Q: A phenylalanine lies among the charged side chains of a helix at this site on an acyl carrier protein from a Saprospiraceae bacterium. A nanobody is the binder, and both chains are numbered sequentially.

Target: MKTHILQYLSYILGRPAQQIYSSDSLENDLQLDSIDRMDLIFKLENMFGVELSADEIEKVNTVDDLCFAFEHSHSLLTH

Starting nanobody: QVKLQESGGGLVQPGGSLRLSCASSVPFFSFNIMGWYRQAPGKQRELVAGIIRWSLIIYADSVKGRFTISRDDAKNTVFLQMNSLTTEDTAVYYCNARNYEEIISDTYWGQGTQVTVSS

Predicted structure:
């Protein structure tokens, strides 16, 4: 799941996945504005078949937050 | 072929109001993210306001409480009501449309409408 997220970020940012760091802020480091961030989150929801709550979405600020949110949500669906 | 057309720009005095419109050549139900961006001379383009589906609305901090985004699907139009304008709001305003249900999709931009706030 994390690998797919990094590959998708690499695609939309036009930069190699190894230049995308877990600590990178989506807005400040990757220069994704608030609409870009929501577009990304909802596209990943459709890709992985999960739905994040508004509270979960609000907590997504870094690449690591993004990966954690989807990995956690997918684990809950498989129980 | 999708075409977005902005209107409603112009010259206005500080403290004044303008209402921008963005009309689409295709029904907006094909777009679930719509927004307004602006670019002042010598500055980067910045997000002003966005509306996702019918319920999630985002504003830049600099415009909160002064600007209101809305959409009217029957008219295939998104609006930006701009109140209490200042000279710092002077920019070209662009309409933007997207569809997050398409993993690989184009974003669509209008040609822009000039807003000038000057005494």
């Amino acid at each position: 799941m994390k690998t797919h997220i990094l590959q998708y970020l690499s695609y939309i940012l036009g930069r190699p996945a190894q230049q995308i760091y877990s600590s990178d802020s989506l807005e400040n480091d990757l220069q994704l504005d608030s609409i870009d961030r929501m577009d990304l989150i909802f596209k990943l929801e459709n890709m992985f078949g999960v739905e994040l709550s508004a509270d979960e979405i609000e907590k997504v600020n870094t690449v690591d937050d993004l990966c954690f949110a989807f990995e956690h949500s997918h684990s809950l669906l498989t129980h | 072929q999708v075409k977005l057309q902005e209107s409603g720009g112009g010259l206005v005095q500080p403290g004044g109001s303008l209402r921008l419109s963005c009309a689409s050549s295709v029904p907006f139900f094909s777009f679930n993210i719509m927004g307004w961006y602006r670019q002042a001379p010598g500055k980067q383009r910045e997000l002003v306001a966005g509306i996702i589906r019918w319920s999630l609305i985002i504003y830049a901090d600099s415009v909160k409480g002064r600007f209101t985004i809305s959409r009217d699907d029957a008219k295939n139009t998104v609006f930006l009501q701009m109140n209490s304008l200042t000279t710092e709001d002077t920019a070209v305003y662009y309409c933007n449309a997207r569809n997050y249900e398409e993993i690989i999709s184009d974003t669509y931009w209008g040609q822009g409408t000039q807003v000038t706030v000057s005494s």

How do they meet?

A: The structures and binding outcomes here are all predictions, with no measurements behind them. That phenylalanine, target Phe42, meets binder Ile52, Leu56 and Tyr100. Binder Ile33 covers target Ile35, Arg98 pairs with target Asp36 and Asp39, and CDR3 reaches target Tyr8.

Q: Take p.Gly50Pro in CDR2 and p.Asn99Lys in CDR3, where the old residues graze target Ile35 and Lys43, respectively. Is predicted binding enhanced?

A: No, greatly diminished, with no reliable docking. Proline may distort the strand, or lysine may repel target Lys43. The starting design remains the current lead.

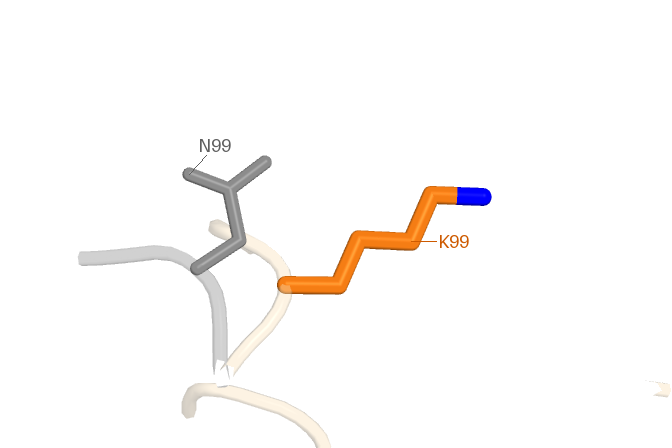
The p.Asn99Lys swap, with no target residue near enough to draw; close-ups show old side chains gray, new ones orange and target residues blue. Here and below, any dashes link polar atoms that lie close in one sampled model; a bond that most other predictions lack is treated as absent in the text.

Q: Do p.Ile52Thr, p.Glu102Pro and p.Ile103Phe do anything to modelled binding? Ile52 contacts target Ile35, Met38 and Phe42, Glu102 skims Lys43, and Ile103 meets Tyr8 and Met47.

A: Yes, they strengthen it, and this mutant becomes the current lead. Thr52 keeps only target Phe42, but Pro102 nestles against Tyr8, Lys43, Asn46 and Met47, with a backbone hydrogen bond to Tyr8, and Phe103 adds Tyr11. Binder Asn32 gains a hydrogen bond to target Asp39. A stiffer CDR3 facing two tyrosines may help, though the swaps share the credit.

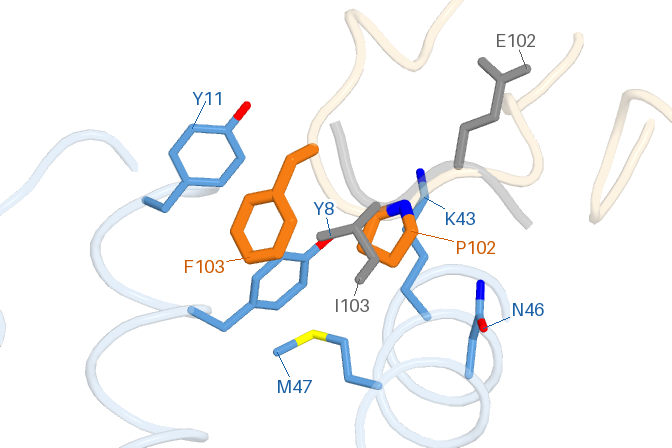
The p.Ile103Phe and p.Glu102Pro swaps beside target Tyr8, Tyr11 and Met47.

Q: Ile33 in CDR1 rests on target Ile35, Met38 and Asp39, while Asp106 in CDR3 has no stable partner. True or false: p.Ile33Leu with p.Asp106Tyr would cost predicted binding.

A: True, much is lost, and no dependable complex emerges. Leucine branches farther from the backbone and may fit poorly, though Tyr106 could also be responsible.

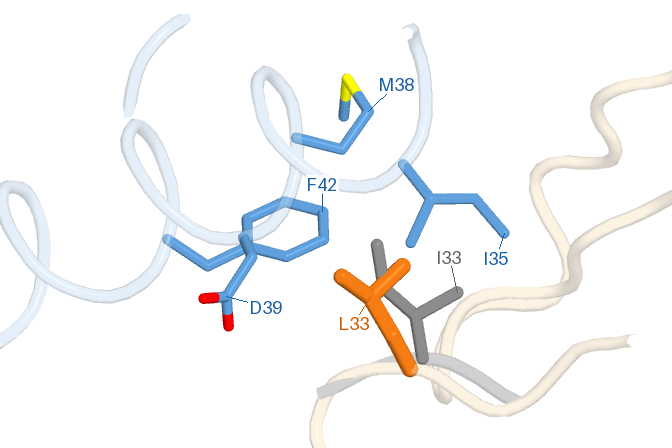
The p.Ile33Leu swap near target Ile35, Met38 and Asp39.

Q: Is it true that p.Ile33Met with p.Phe103Trp would leave computed binding unaffected? Ile33 occupies that same patch, and Phe103 touches target Tyr8, Tyr11 and Met47.

A: No, it would drop. Both new residues keep their partners, although framework Tyr37 loses target Ile35. The contacts do little to explain the decline.

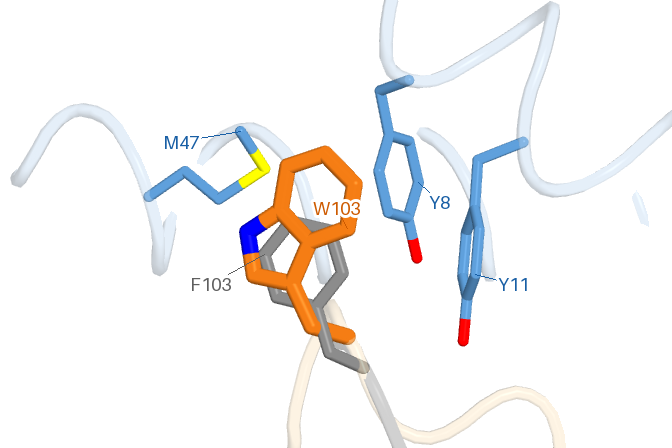
The p.Phe103Trp swap beside target Tyr8, Tyr11 and Met47.

Q: Consider p.Ile33Leu, p.Arg98His and p.Asp106Val. Besides Ile33 and the unpartnered Asp106, this replaces an arginine that bridges to target Asp36 and lies against Ile35 and Asp39. Is modelled binding enhanced?

A: No, severely diminished, without a credible pose. Histidine is shorter and mostly uncharged, so it probably cannot sustain the salt bridge, and Leu33 is again a suspect.

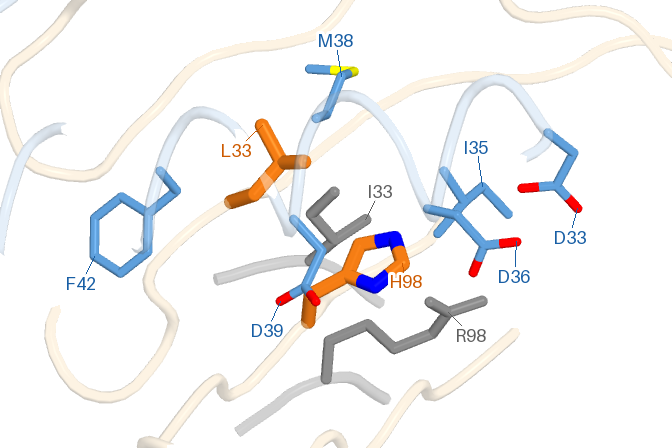
The p.Ile33Leu and p.Arg98His swaps near target Ile35, Asp36 and Asp39.

Q: Do p.Ile58Val, p.Tyr100Val and p.Phe103Met affect predicted binding at all? Ile58 in CDR2 meets target Ser34 and Ile35, Tyr100 now just brushes Lys43 and Asn46, and Phe103 spans both tyrosines and Met47.

A: Not really, they are neutral, and the current lead stays. Val58 retains target Ser34, Val100 remains peripheral, and Met103 keeps Tyr8 and a backbone hydrogen bond to Tyr11. These positions seem to tolerate some trimming.

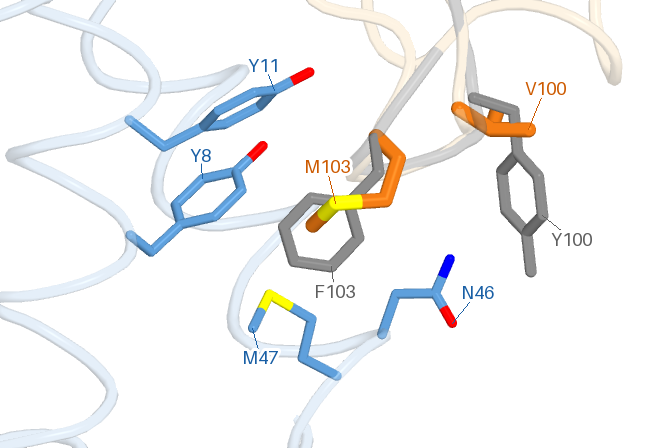
The p.Phe103Met and p.Tyr100Val swaps near target Tyr8, Tyr11 and Asn46.

Q: Asn32 in CDR1 hydrogen-bonds to target Asp39, it and Thr52 touch Phe42, and Arg98 pairs with Asp36. True or false: p.Asn32Gly, p.Thr52Ile and p.Arg98Lys would cost computed binding.

A: True, the loss is large, and docking is uncertain. Glycine has no side chain for the hydrogen bond, and lysine keeps the charge without arginine's broad, flat tip. Disturbing both aspartate contacts may be too much.

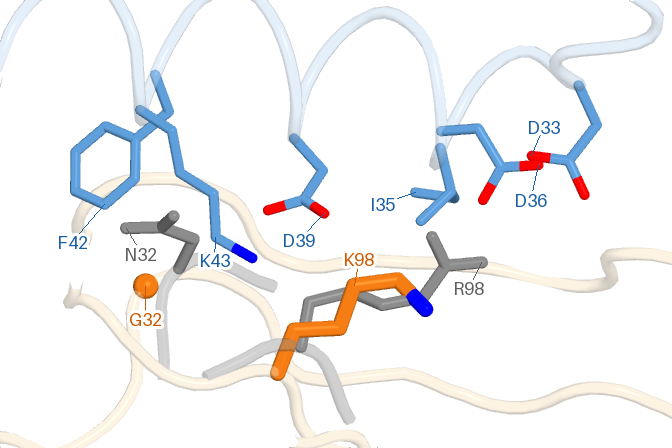
The p.Arg98Lys and p.Asn32Gly swaps near target Asp36, Asp39 and Phe42.

Q: Would p.Asn32Gly, p.Trp54Phe and p.Tyr100Leu leave predicted binding unaffected? Asn32 holds target Asp39, Trp54 in CDR2 leans on Phe42, and Tyr100 is marginal.

A: No, it would fall. Gly32 loses the hydrogen bond, Phe54 finds no lasting partner, and Leu100 stays marginal. Arg98 gains a salt bridge to target Asp39, apparently too little to offset thinner packing around Phe42.

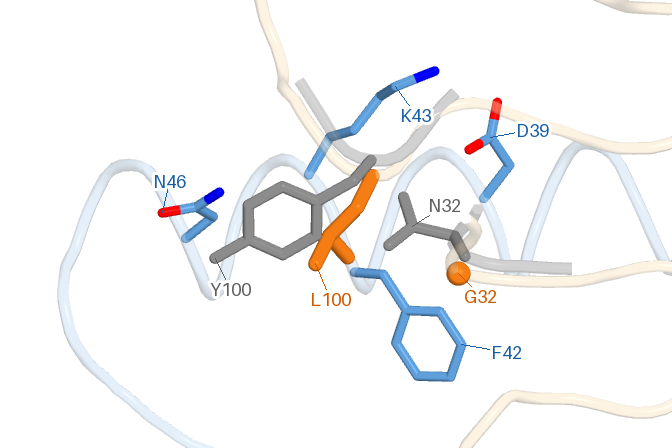
The p.Asn32Gly and p.Tyr100Leu swaps near target Asp39, Phe42 and Asn46.

Q: Is modelled binding enhanced by p.Arg98Gln with p.Pro102Ile? Arg98 pairs with target Asp36, and Pro102 sits among Tyr8, Lys43, Asn46 and Met47.

A: No, sharply diminished, with no trustworthy placement. Glutamine removes the charge and isoleucine frees the loop's backbone; either could be the cause.

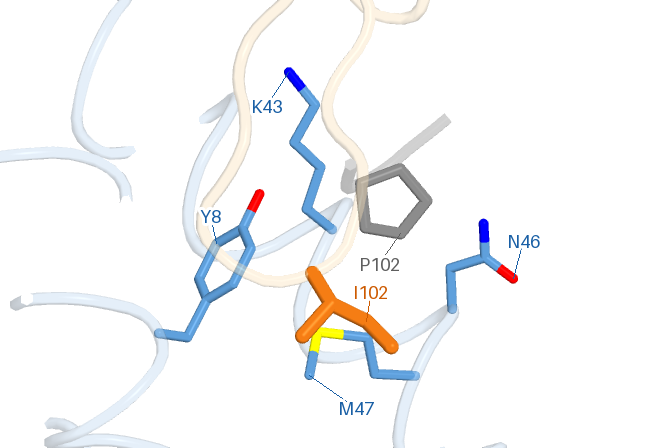
The p.Pro102Ile swap, laid onto the earlier design's pose, near target Tyr8, Asn46 and Met47.

Q: Do p.Trp54Arg and p.Tyr100Ile do anything to predicted binding? Trp54 contacts target Phe42, while Tyr100 only skims Lys43 and Asn46.

A: Yes, they strengthen it, giving a new current lead. Arg54 keeps target Phe42, forms salt bridges with Glu45 and Glu51, and hydrogen-bonds to the backbone of Leu52. Ile100 makes a backbone hydrogen bond to Asn46. Arginine plausibly suits a ring bordered by acids, offering both a greasy stem and a charged tip, though neither swap is isolated.

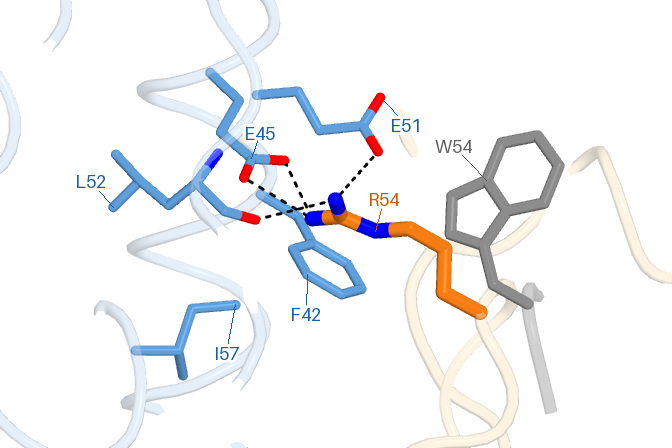
The p.Trp54Arg swap beside target Phe42, Glu45, Glu51 and Leu52.

Q: Thr52 now touches target Met38 and Phe42, Arg98 still meets Asp36, and Pro102 meets Tyr8, Asn46 and Met47. True or false: p.Thr52Ile, p.Arg98Phe and p.Pro102Lys would cost modelled binding.

A: True, heavily, and no convincing complex forms. Phenylalanine cannot pair with an aspartate, and Lys102 may bring an unwelcome charge near target Lys43.

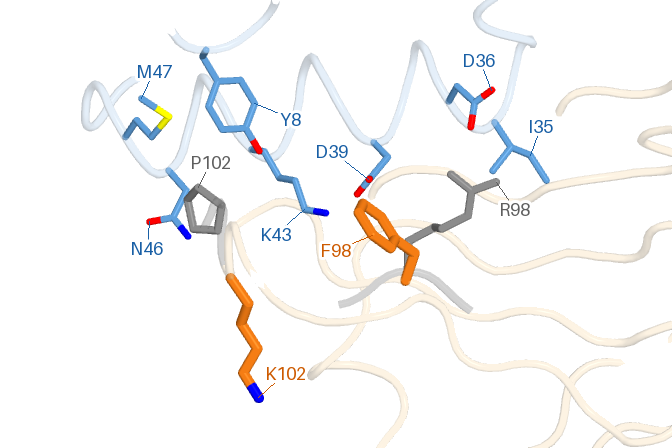
The p.Arg98Phe and p.Pro102Lys swaps, laid onto the earlier design's pose, near target Tyr8, Asp36 and Lys43.

Q: Would p.Asn32Trp, p.Thr52Phe and p.Leu56Tyr leave computed binding unaffected? Asn32 and Thr52 flank target Phe42, and Leu56 in CDR2 grazes Met38, Ala54 and Ile57.

A: No, it would plunge. Phe52 and Tyr56 both reach target Phe42, but binder Arg53 and Arg54 lose it, and Trp32 gives up the Asp39 hydrogen bond. The added rings probably crowd out better contacts.

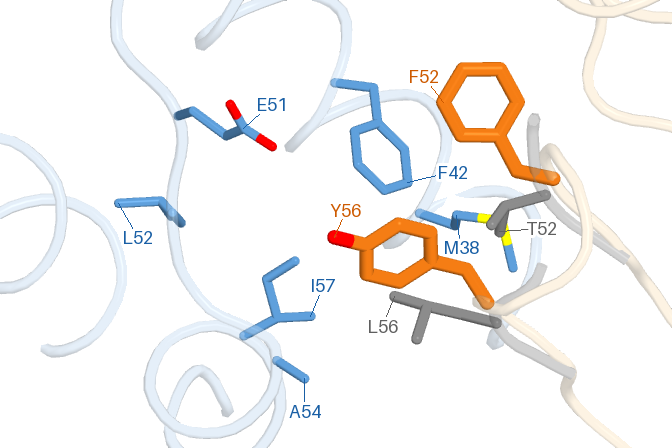
The p.Leu56Tyr and p.Thr52Phe swaps near target Met38, Phe42 and Ile57.

Q: Is predicted binding enhanced by p.Thr52Lys, p.Arg53Leu and p.Pro102Thr? Thr52 and Arg53 both touch target Phe42, and Pro102 lies against Tyr8, Asn46 and Met47.

A: No, greatly diminished. Lys52 loses target Met38, Leu53 disengages, and Thr102 keeps Tyr8 but drops Asn46 and Met47. Binder Arg54 also loses its Glu45 bridge, suggesting that CDR2 is unsettled.

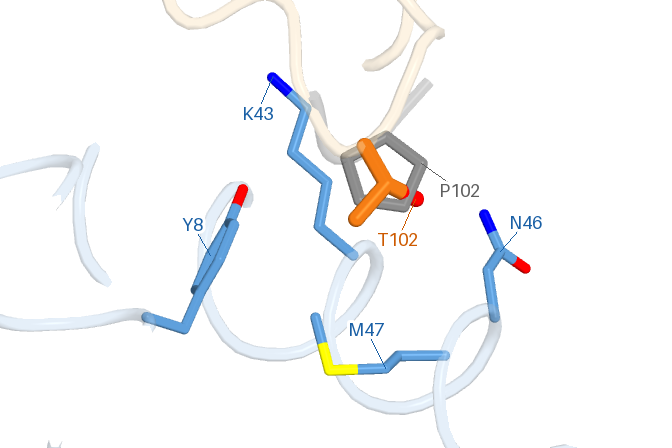
The p.Pro102Thr swap near target Tyr8, Lys43, Asn46 and Met47.

Q: Do p.Arg54Gln, p.Glu101Thr and p.Phe103Leu alter modelled binding? Arg54 bridges both target glutamates, Glu101 brushes Lys43 and Asn46, and Phe103 covers Tyr8, Tyr11 and Met47.

A: Yes, they weaken it. Gln54 merely grazes target Phe42, Thr101 stays peripheral, and Leu103 has no persistent contact. Losing both the salt bridges and the tyrosine packing is the likely reason.

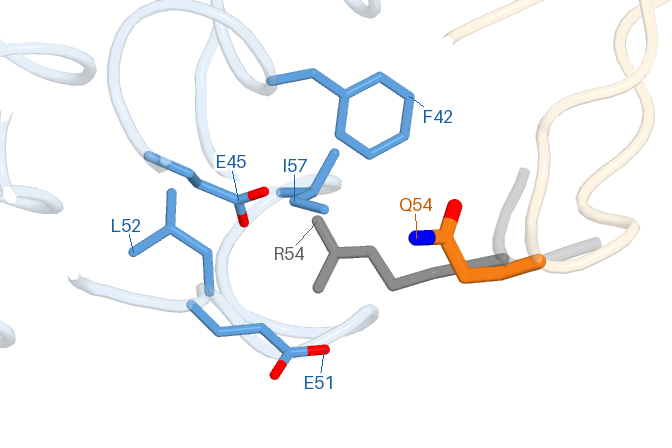
The p.Arg54Gln swap near target Phe42, Glu45 and Glu51.

Q: Ile33 now contacts only target Ile35, Asn99 makes a backbone hydrogen bond to Lys43, and Thr107 in CDR3 is unengaged. True or false: p.Ile33Val, p.Asn99His and p.Thr107Gln would cost predicted binding.

A: False; it gains, and this mutant becomes the current lead. Val33 meets target Ile35, Met38 and Asp39, His99 and Gln107 make only glancing contacts, and binder Ile104 takes over the bond to Lys43. Valine may settle more snugly, but its share is uncertain.

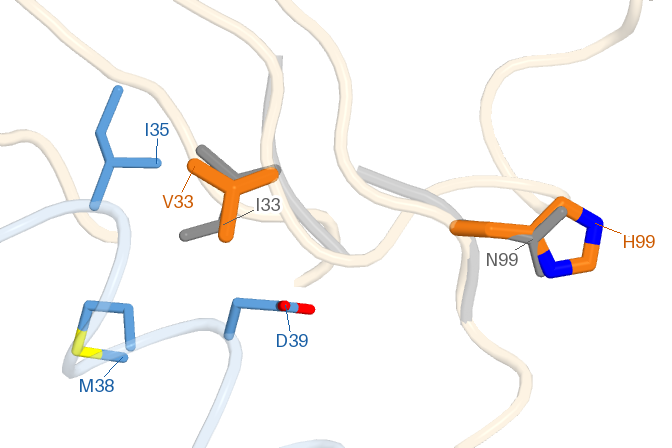
The p.Ile33Val and p.Asn99His swaps near target Ile35, Met38 and Asp39.

Q: Would p.Val33Ile, p.Ile104Leu and p.Ser105Thr leave computed binding unaffected? Val33 fills that patch, Ile104 bonds to target Lys43, and Ser105 touches Tyr11.

A: Yes, essentially unaffected, so the current lead stands. Ile33 and Thr105 keep the same partners, and the Lys43 bond passes to binder His99. Isoleucine's showing here cautions against crediting valine alone for the preceding gain.

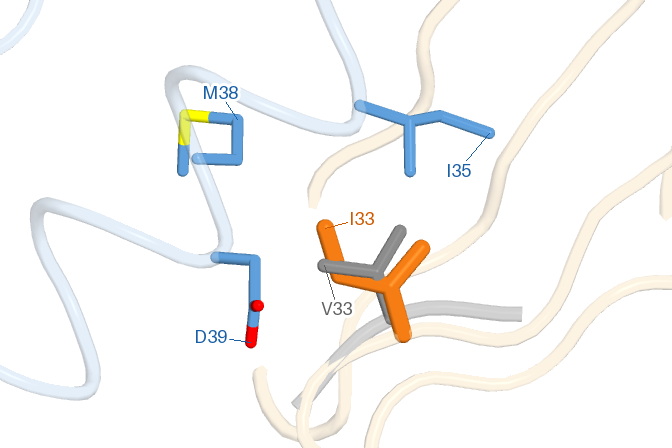
The p.Val33Ile swap beside target Ile35, Met38 and Asp39.

Q: Is predicted binding enhanced by p.Arg53Val with p.Arg98Ser? Arg53 rests on target Phe42, and Arg98 contacts Ile35, Asp36 and Asp39.

A: No, diminished. Val53 keeps target Phe42, Ser98 hydrogen-bonds to Asp39, and binder Gln107 bonds to Asp36. These neutral contacts may only partly replace the salt bridge.

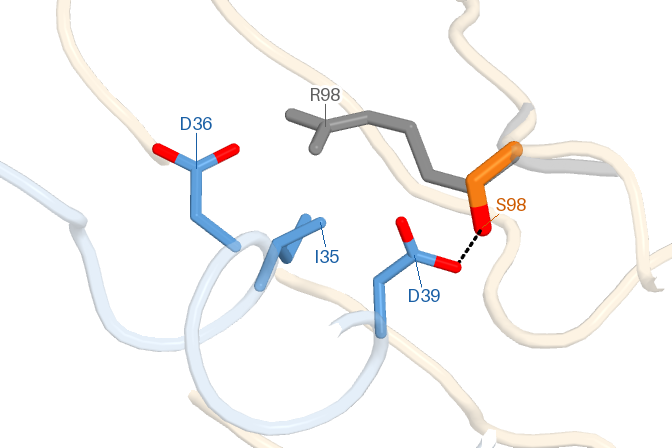
The p.Arg98Ser swap near target Ile35, Asp36 and Asp39.

Q: Which design comes out best?

A: The one carrying p.Ile33Val, p.Ile52Thr, p.Trp54Arg, p.Asn99His, p.Tyr100Ile, p.Glu102Pro, p.Ile103Phe and p.Thr107Gln. It is predicted to bind far better than the start, with a confidently modelled interface.

Its sequence: QVKLQESGGGLVQPGGSLRLSCASSVPFFSFNVMGWYRQAPGKQRELVAGITRRSLIIYADSVKGRFTISRDDAKNTVFLQMNSLTTEDTAVYYCNARHIEPFISDQYWGQGTQVTVSS

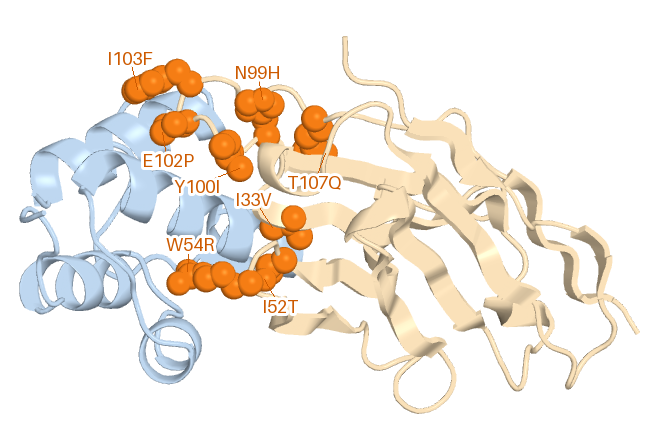
The whole final complex, with the target pale blue, the binder pale orange and side chains differing from the start as orange spheres.

Q: What does this target want from a binder?

A: The predictions favor arginines facing its acids: binder Arg98 at target Asp36, and Arg54 across Phe42 to Glu45 and Glu51, with Asn32 bonding to Asp39. They favor valine or isoleucine at binder position 33 over target Ile35 and Met38, and compact Thr52 beside Phe42. In CDR3, they favor Pro102 and Phe103 against the target's tyrosines, though methionine at 103 is tolerated in one mutant. Framework Tyr37 and Leu47 complete the cover around target Ile35.

They disfavor replacing Arg98, Asn32 or Pro102, putting leucine or methionine at 33, and crowding target Phe42 with extra rings. Every mutant combines swaps, so each single-position preference remains an inference.